The target is a DUF2267 domain-containing protein from Pseudonocardiaceae, and the sequence used here may be only one domain of it. DUF stands for "domain of unknown function". The binder is a minibinder, a small helical protein of 87 residues. The structures were modelled, and every effect was worked out by computer from interface scores, with no experiment behind it.

The target sequence: MSVRHTSALETAAHRAHHWVDQIAAGFPTADEVFVLRVLRTWLHLVRDELSVSAAAQFAAQLPELLRGMFFEGWVPEHTPRHTPAAAFAERFAATAGVHGKDSALVLSVITARLDLLMSGTSVNKALGTLREDLRDLLRGGPPRTG
The starting binder: GLQEALDLIQELADSGEVDEDDIKELLDLVIKVFGDEDFTGVTDKDFLKIFSILGKIQVNNPQHVEVIDEMFEIVMDRFNEYQAANS

Modelled complex:
Amino acid sequence: MSVRHTSALETAAHRAHHWVDQIAAGFPTADEVFVLRVLRTWLHLVRDELSVSAAAQFAAQLPELLRGMFFEGWVPEHTPRHTPAAAFAERFAATAGVHGKDSALVLSVITARLDLLMSGTSVNKALGTLREDLRDLLRGGPPRTG
Amino acid sequence: GLQEALDLIQELADSGEVDEDDIKELLDLVIKVFGDEDFTGVTDKDFLKIFSILGKIQVNNPQHVEVIDEMFEIVMDRFNEYQAANS
């Protein structure tokens, strides 16, 4: 392996790990495996609600390895899905392996941590394209009819 | 055309492991296909497909992160031009 090849992966891994650590700080007792699982699920489910334009703009602000994670598994026939907030929370719980009553809290913690990590209004711009009920779920606000 | 290129790139992604020769051929193909200024017949779903394929390759082949990130930049820059042309 060339030193340059290994260095590039190590640098990208350091950037991704920094983000995972900062997201983990939003959870009182969470390990890296749990944080990666809930982050991956948040990224995929939110991605599926965004237009291609909004998703690409959001992903441009992610470190390399999380950007690959964000785009992996994206299916054209299902985007944007326009999922109601209740169904979104249920899908999040099932996919991430969290208790259904915890979905809203976990989602809102991840959103808040990404808000701190991403420059400018990147999270607000992506979430601003969503229905109000889903945006409120992701922010930790009370549900509203859209 | 574009669809044939996307099918080839998808086949490479589905093989799982991508060696250095494959990744360089992929980069050349991405530059060739997404370097054209002509957007005739190109859709948002074509861009979604290439973003998804690059993501899968990167997840399965993190050793190629530098080259794949270059491909992401090329495709994202091209997508921004596509959006401006269709705004």
């Amino acid at each position: 392996m060339s030193v340059r090849h290994t260095s590039a992966l190590e640098t990208a891994a350091h950037r991704a790990h920094h983000w995972v650590d900062q997201i983990a700080a939003g959870f009182p007792t969470a390990d890296e495996v749990f944080v990666l699982r809930v982050l991956r699920t948040w990224l995929h489910l939110v991605r599926d609600e965004l237009s291609v334009s909004a998703a690409a703009q959001f992903a441009a602000q992610l470190p390399e390895l999380l950007r690959g994670m964000f785009f992996e598994g994206w299916v054209p026939e299902h985007t944007p899905r326009h999922t109601p907030a209740a169904a979104f929370a249920e899908r999040f719980a099932a996919t991430a392996g969290v208790h259904g009553k915890d979905s809203a809290l976990v989602l809102s913690v991840i959103t808040a941590r990404l808000d701190l990590l991403m420059s400018g209004t990147s999270v607000n711009k992506a979430l601003g394209t969503l229905r109000e009920d889903l945006r409120d779920l992701l922010r930790g606000g009370p549900p509203r009819t859209g | 055309g574009l669809q044939e290129a996307l099918d080839l790139i998808q086949e490479l992604a589905d093989s799982g492991e991508v060696d250095e020769d494959d990744i360089k051929e992929l980069l050349d193909l991405v530059i060739k296909v997404f370097g054209d200024e002509d957007f005739t017949g190109v859709t948002d779903k074509d861009f979604l497909k290439i973003f998804s394929i690059l993501g899968k390759i990167q997840v399965n082949n993190p050793q190629h992160v530098e080259v794949i990130d270059e491909m992401f930049e090329i495709v994202m820059d091209r997508f921004n031009e596509y959006q401006a042309a269709n705004s």

The site on the target was largely greasy, with charge at its edges. Three helical stretches contributed: one around H5, A8, L9 and A12, one around V52, S53 and A56, and one running from E64 through L65, R67 and G68 to F71. Beside them lay a loop carrying E72, W74, P76, E77 and T79. The binder met this surface mainly with its helices 3 and 4. Helix 3 covered the loop with K45, L48, F51 and S52, while helix 4 placed V65, F72, M76 and F79 against the target's helices. Each trial changed the incumbent, the best design so far, which at first was the starting design.

Trial one made two edits on the binder's helix 3, K45I and F51P. Together they were predicted to be very harmful, and the incumbent stayed. K45 had rested against the target's P76, and I45 still did, while also reaching E77. F51 had filled a space between the target's A56, F71 and W74, and P51 kept only F71. The likely reason is that proline is smaller than phenylalanine, has no aromatic ring and fits poorly inside a helix, though the pairing leaves K45I's share unknown.

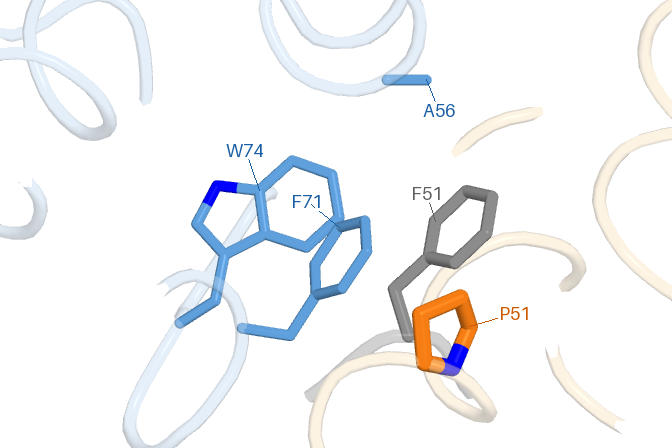
The F51P edit beside the target's A56, F71 and W74, with the old side chain in gray, the new one in orange and the target's residues in blue. These views use one predicted model apiece and draw its polar contacts as dashes; only those that persist from model to model count as bonds in the text.

Trial two combined S52A on helix 3 with M76Q on helix 4. The pair ranked better, so both edits were carried forward into a new incumbent. On paper they gave things up. The side chain of S52 had made a hydrogen bond to the backbone of the target's W74, and A52 kept only the contact with that residue. M76 had lain against the target's A60, R67 and F71, whereas Q76 came no closer than a light touch on A56. The contacts don't explain the gain, and the trial can't say which edit earned it.

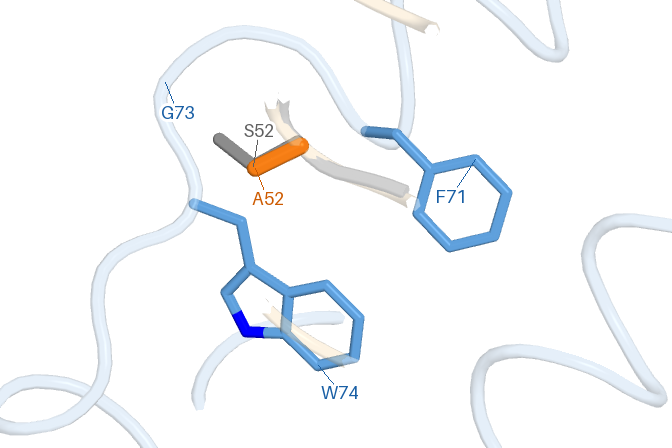
The S52A edit beside the target's F71, G73 and W74.

Trial three tested Q58K, further along helix 3. Predicted binding was far weaker, and the edit was dropped. The side chain of Q58 had made a hydrogen bond to the backbone of the target's E64 and had lain against L65. The model could not place K58 reliably, so its new contacts are unknown. A cautious inference is that a longer, charged side chain did not suit a spot that had held a neutral amide.

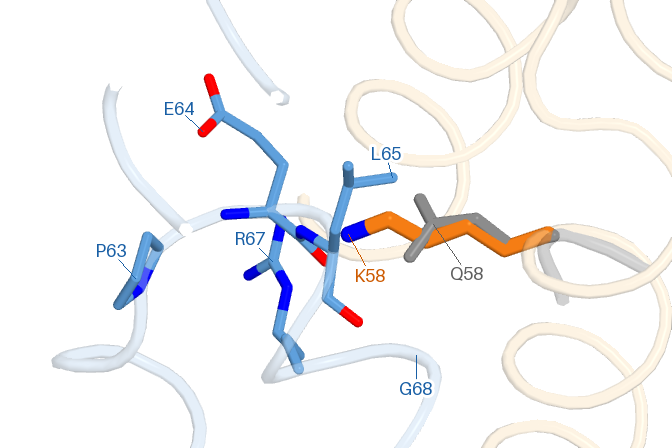
The Q58K edit laid onto the earlier design's pose, beside the target's P63, E64, L65, R67 and G68.

Trial four joined L48K on helix 3 with Q63H in the loop between helices 3 and 4. The result was about level with the incumbent, which therefore stayed. L48 had spread over the target's V52, W74, V75, P76 and T79. K48 held on to V52, W74 and P76 and added hydrogen bonds to T79, one of them to its backbone. H63 settled against the target's M1 and L9, where Q63 had made only slight contact. Elsewhere, Q58 lost its hydrogen bond to E64. Polar gains may have offset lost greasy contact, but the two edits can't be separated.

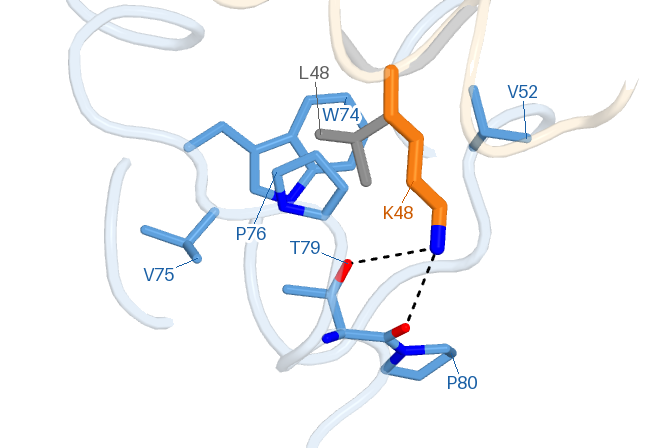
The L48K edit beside the target's V52, W74, V75, P76, T79 and P80.

Trial five put A52Y on helix 3 together with E73S on helix 4. This variant was predicted to bind far more weakly, and neither edit was kept. A52 had sat against the target's W74, and E73 had formed a salt bridge with the target's R67. Neither new side chain could be placed with any confidence. Tyrosine is much bulkier than alanine, so crowding near W74 is a reasonable suspicion, but the lost charge at position 73 could also have contributed.

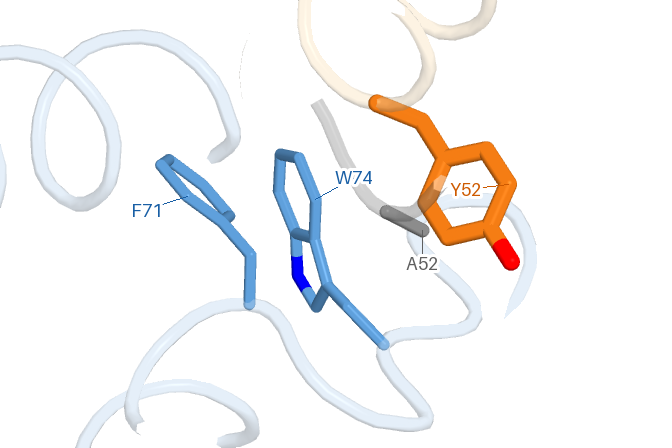
The A52Y edit beside the target's F71 and W74.

Trial six paired K45L with L48G, one helical turn apart on helix 3. The two together came out harmless, roughly tied with the incumbent, and were not carried forward. The side chain of K45 had made hydrogen bonds to the backbone of the target's P76 and T79. L45 could not, though it rested on P76 and E77. L48 had covered a broad patch, and G48 left only faint contact with the target's V52, W74 and P76. Both edits gave up contacts without a predicted penalty, and the contacts don't say why.

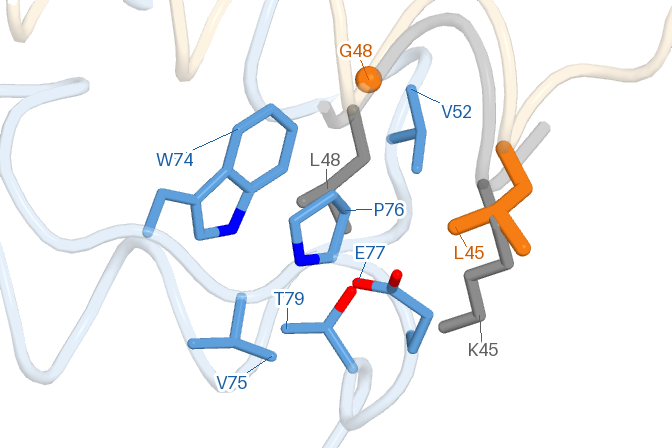
The L48G and K45L edits beside the target's V52, W74, V75, P76, E77 and T79.

Trial seven returned to the middle of helix 3 with F51I alone. It ranked far worse, and F51 remained. In the incumbent, that phenylalanine touched the target's V52, A56, F71 and W74. I51 had no trustworthy placement. Isoleucine is greasy too, so the likely shortfall is the aromatic ring and its size. Being a single edit, this one shows that changing F51 was harmful in itself.

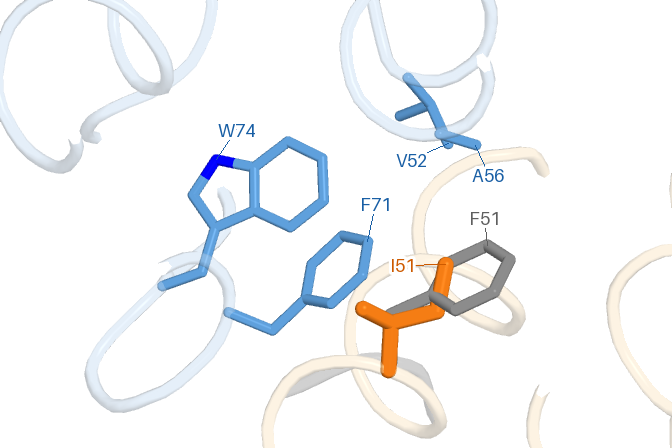
The F51I edit laid onto the earlier design's pose, beside the target's V52, A56, F71 and W74.

Trial eight made L48G by itself, with K45 left in place. Predicted binding was stronger, and G48 joined the incumbent. The direct contact shrank as it had before, from a broad patch to a light brush with the target's V52, W74 and P76. Around it, though, K45 now reached the target's E77, and K49 formed a salt bridge with E77 in place of its contact with P76. The smaller residue may have given its neighbors room to settle.

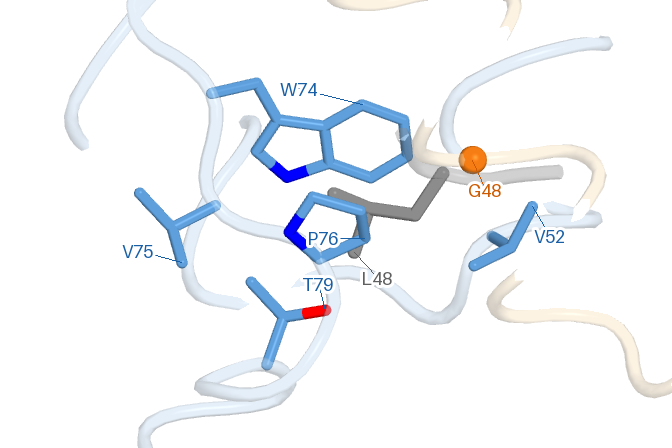
The L48G edit beside the target's V52, W74, V75, P76 and T79.

Trial nine combined K49Y and G55I, both on helix 3. The outcome was much worse, and both edits were discarded. K49 had held its salt bridge with the target's E77, while G55 had passed close to the target's G68, F71 and E72 with very little contact. Neither Y49 nor I55 could be modelled confidently. Added bulk at the tight G55 position is a plausible cause, but K49Y was changed at the same time.

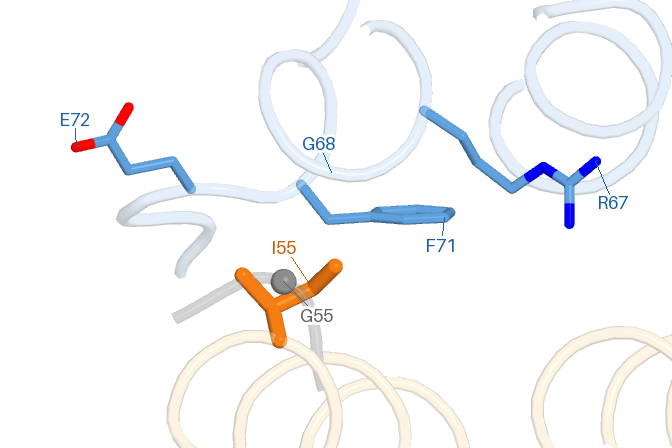
The G55I edit beside the target's R67, G68, F71 and E72.

Trial ten tried G55L on its own. It was predicted to bind far more weakly than the incumbent, so glycine stayed. The surroundings were the same: the target's G68, F71 and E72, close by but scarcely touched. L55, like I55, had no dependable pose. This single edit supports the idea that there was little room here for a larger side chain.

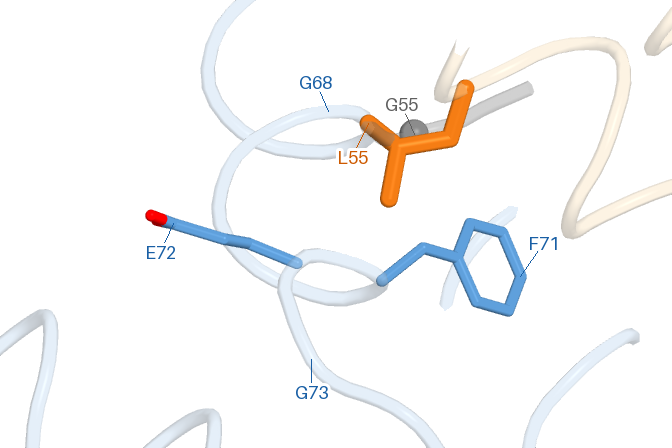
The G55L edit beside the target's G68, F71, E72 and G73.

Trial eleven went to helix 1, away from the interface, with E11R. The variant ranked worse, and E11 was retained. Neither the glutamate nor the arginine had a lasting contact with the target. Elsewhere the binder's V65 gained the target's L9, Q76 gained A56 and N80 gained a hydrogen bond to Q57, while K45 lost P76. That mixed list doesn't account for the drop. The edit reversed a charge, but how that would weaken binding from here is not clear.

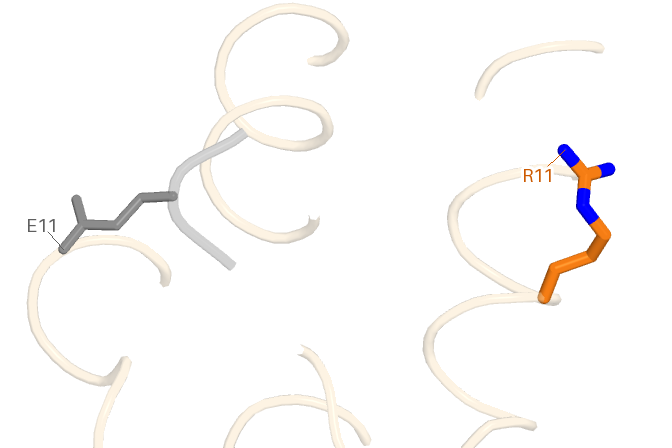
The E11R edit, with the old binder laid onto the new pose and no target residue close enough to be drawn.

Trial twelve exchanged one positive side chain for another, K49R on helix 3. It made no real difference to the predicted ranking, and K49 was kept. The lysine had bridged to the target's E77. R49 lost that salt bridge and merely skimmed the target's W74 and P76. If the bridge had been worth much, its loss should have shown, so it probably added little.

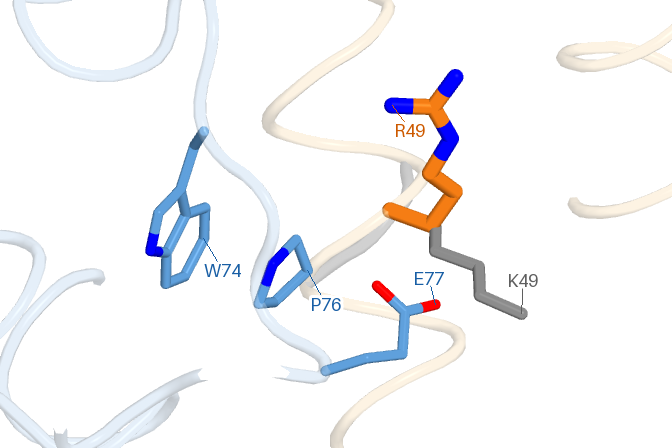
The K49R edit beside the target's W74, P76 and E77.

Trial thirteen placed the largest side chain at position 48, with G48W. The effect was predicted to be strongly harmful, and the glycine stayed. W48 made far more contact than G48 had, lying against the target's V52, W74, P76 and T79. Yet K45 lost its contacts with P76 and E77 and its hydrogen bond to the backbone of P76. Size is the likely problem: the tryptophan gained surface of its own while its neighbor lost its place.

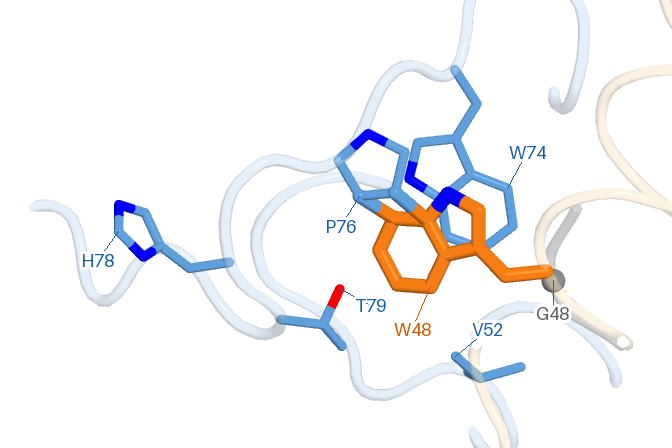
The G48W edit beside the target's V52, W74, P76, H78 and T79.

Trial fourteen was K49H. This time predicted binding was weaker, and the edit was not adopted. H49 lost the salt bridge with the target's E77 and only skirted P76. The lost bridge is a tempting explanation, but R49 had lost it too with no clear penalty. The contacts therefore leave the difference between histidine and arginine unexplained.

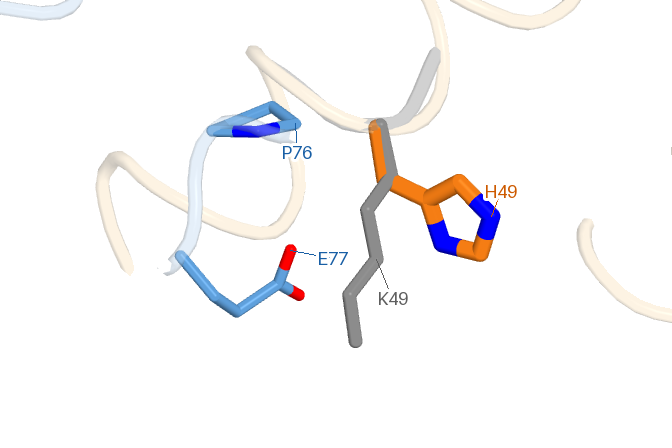
The K49H edit beside the target's P76 and E77.

Trial fifteen joined E73R and F79L, both on helix 4. The pair was predicted to be harmless, neither better nor worse to any clear degree, and the incumbent stood. By this point E73 had no stable partner on the target, and R73 found none either. F79 had covered the target's V52, S53 and A56, while L79 made only slight contact with S53 and A56. Leucine is also greasy, which may be enough at this spot.

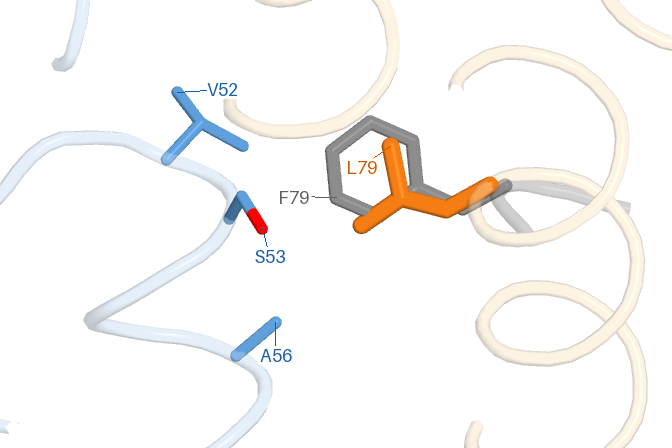
The F79L edit beside the target's V52, S53 and A56.

Trial sixteen tested D69Y on helix 4. It ranked about the same as the incumbent, and D69 was kept. The aspartate had been in a mixed position, with a salt bridge to the target's R67 but also close to E64, which carries the same negative charge. Y69 gave up the bridge and still lay against E64. Losing an attraction and a repulsion together may have left the balance nearly unchanged.

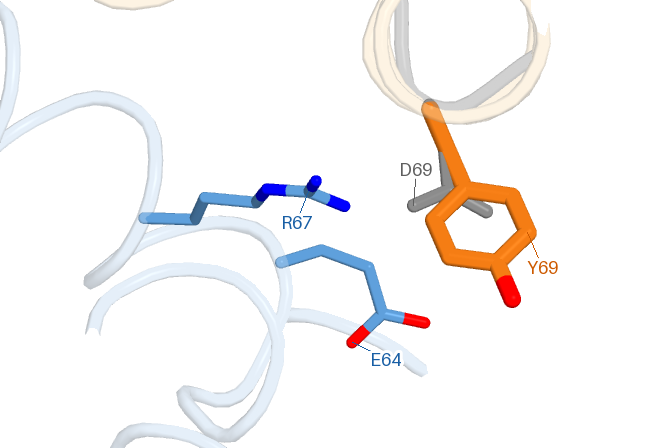
The D69Y edit beside the target's E64 and R67.

Trial seventeen changed K45R on helix 3. The arginine was predicted to bind more weakly, and the lysine remained. The side chain of K45 had made hydrogen bonds to the backbone of the target's P76 and T79 while resting on P76 and E77. R45 kept only E77. The positive charge was the same, so the likelier loss is that of the hydrogen bonds and the contact with P76.

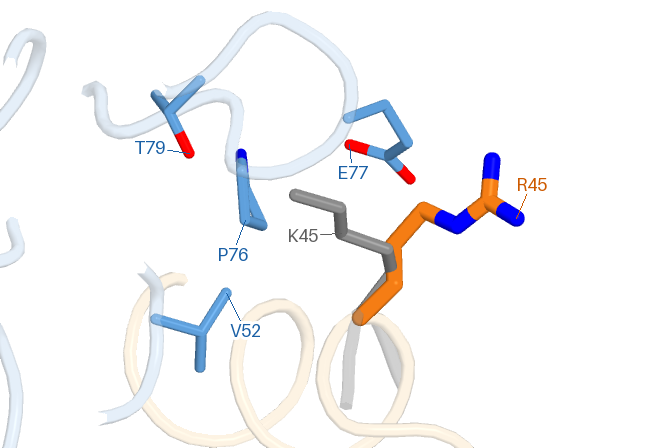
The K45R edit beside the target's V52, P76, E77 and T79.

Trial eighteen paired V59T on helix 3 with F79L on helix 4. The outcome was again close to a tie, and neither edit was taken up. T59 stayed against the target's E72, just as V59 had. L79 touched the target's V52, S53 and A56 more lightly than the phenylalanine. Threonine and valine are similar in size, which fits the small effect.

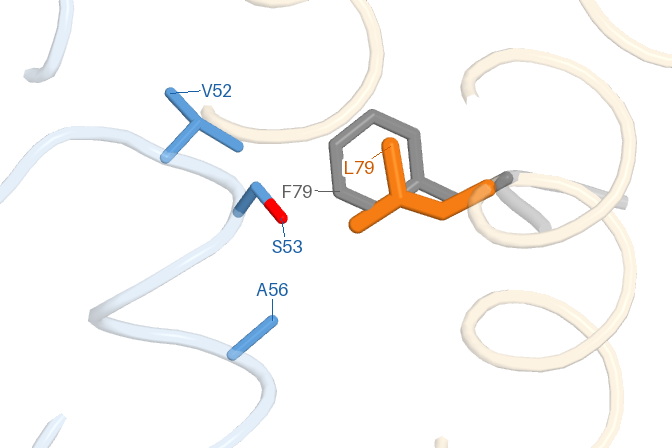
The F79L edit, made here alongside V59T, beside the target's V52, S53 and A56.

Trial nineteen reversed the charge at position 49, with K49E. No clear change in binding was predicted, and K49 stayed. The lysine had bridged to the target's E77, whereas E49, now negative like E77, rested against P76. That the reversal cost so little again suggests that the computed interface did not depend on this charge pair.

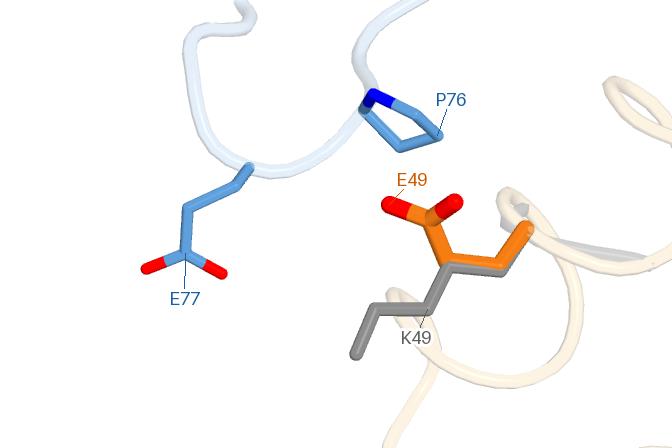
The K49E edit beside the target's P76 and E77.

The overall best was therefore the incumbent from trial eight, the starting design with S52A, M76Q and L48G. It was predicted to rank far better than the start, with a confidently modelled interface.

The final binder: GLQEALDLIQELADSGEVDEDDIKELLDLVIKVFGDEDFTGVTDKDFGKIFAILGKIQVNNPQHVEVIDEMFEIVQDRFNEYQAANS

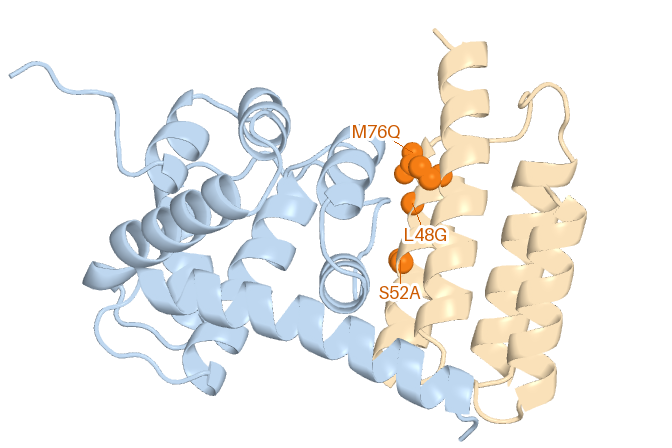
The whole final complex, with the target in pale blue, the binder in pale orange and the side chains that differ from the start as orange spheres.

So what does this target want from a binder? The predictions favor a large aromatic side chain at position 51, set against the target's A56 and F71. Isoleucine alone was far worse there, and proline failed in a pair. They favor lysine at 45, where it can reach the backbone of P76 and T79. Arginine was worse, and the greasy replacements were only tried alongside other edits. At 58 they favor the neutral amide of glutamine over lysine, the only alternative tried.

Small residues matter just as much. Glycine at 55 appears close to essential, since leucine alone was far worse. At 48, glycine beat leucine and tryptophan was far worse, even though both made more contact. Alanine at 52 came in with M76Q, so its own value is uncertain, but the failure of the pair containing A52Y advises caution about bulk near the target's W74.

Other positions were more forgiving. Position 49 accepted arginine or glutamate, though histidine was worse. Position 69 accepted tyrosine. Leucine at 79 was tolerated in two different pairs, as was threonine at 59 in one. V65 and F72 also lie against the target in the final model, but they were never varied, so their importance is untested.

What the predictions advise against is filling the tight places on helix 3, or judging an edit by how much surface it touches. E11R adds a last caution: a residue with no contact at all can still shift the predicted result.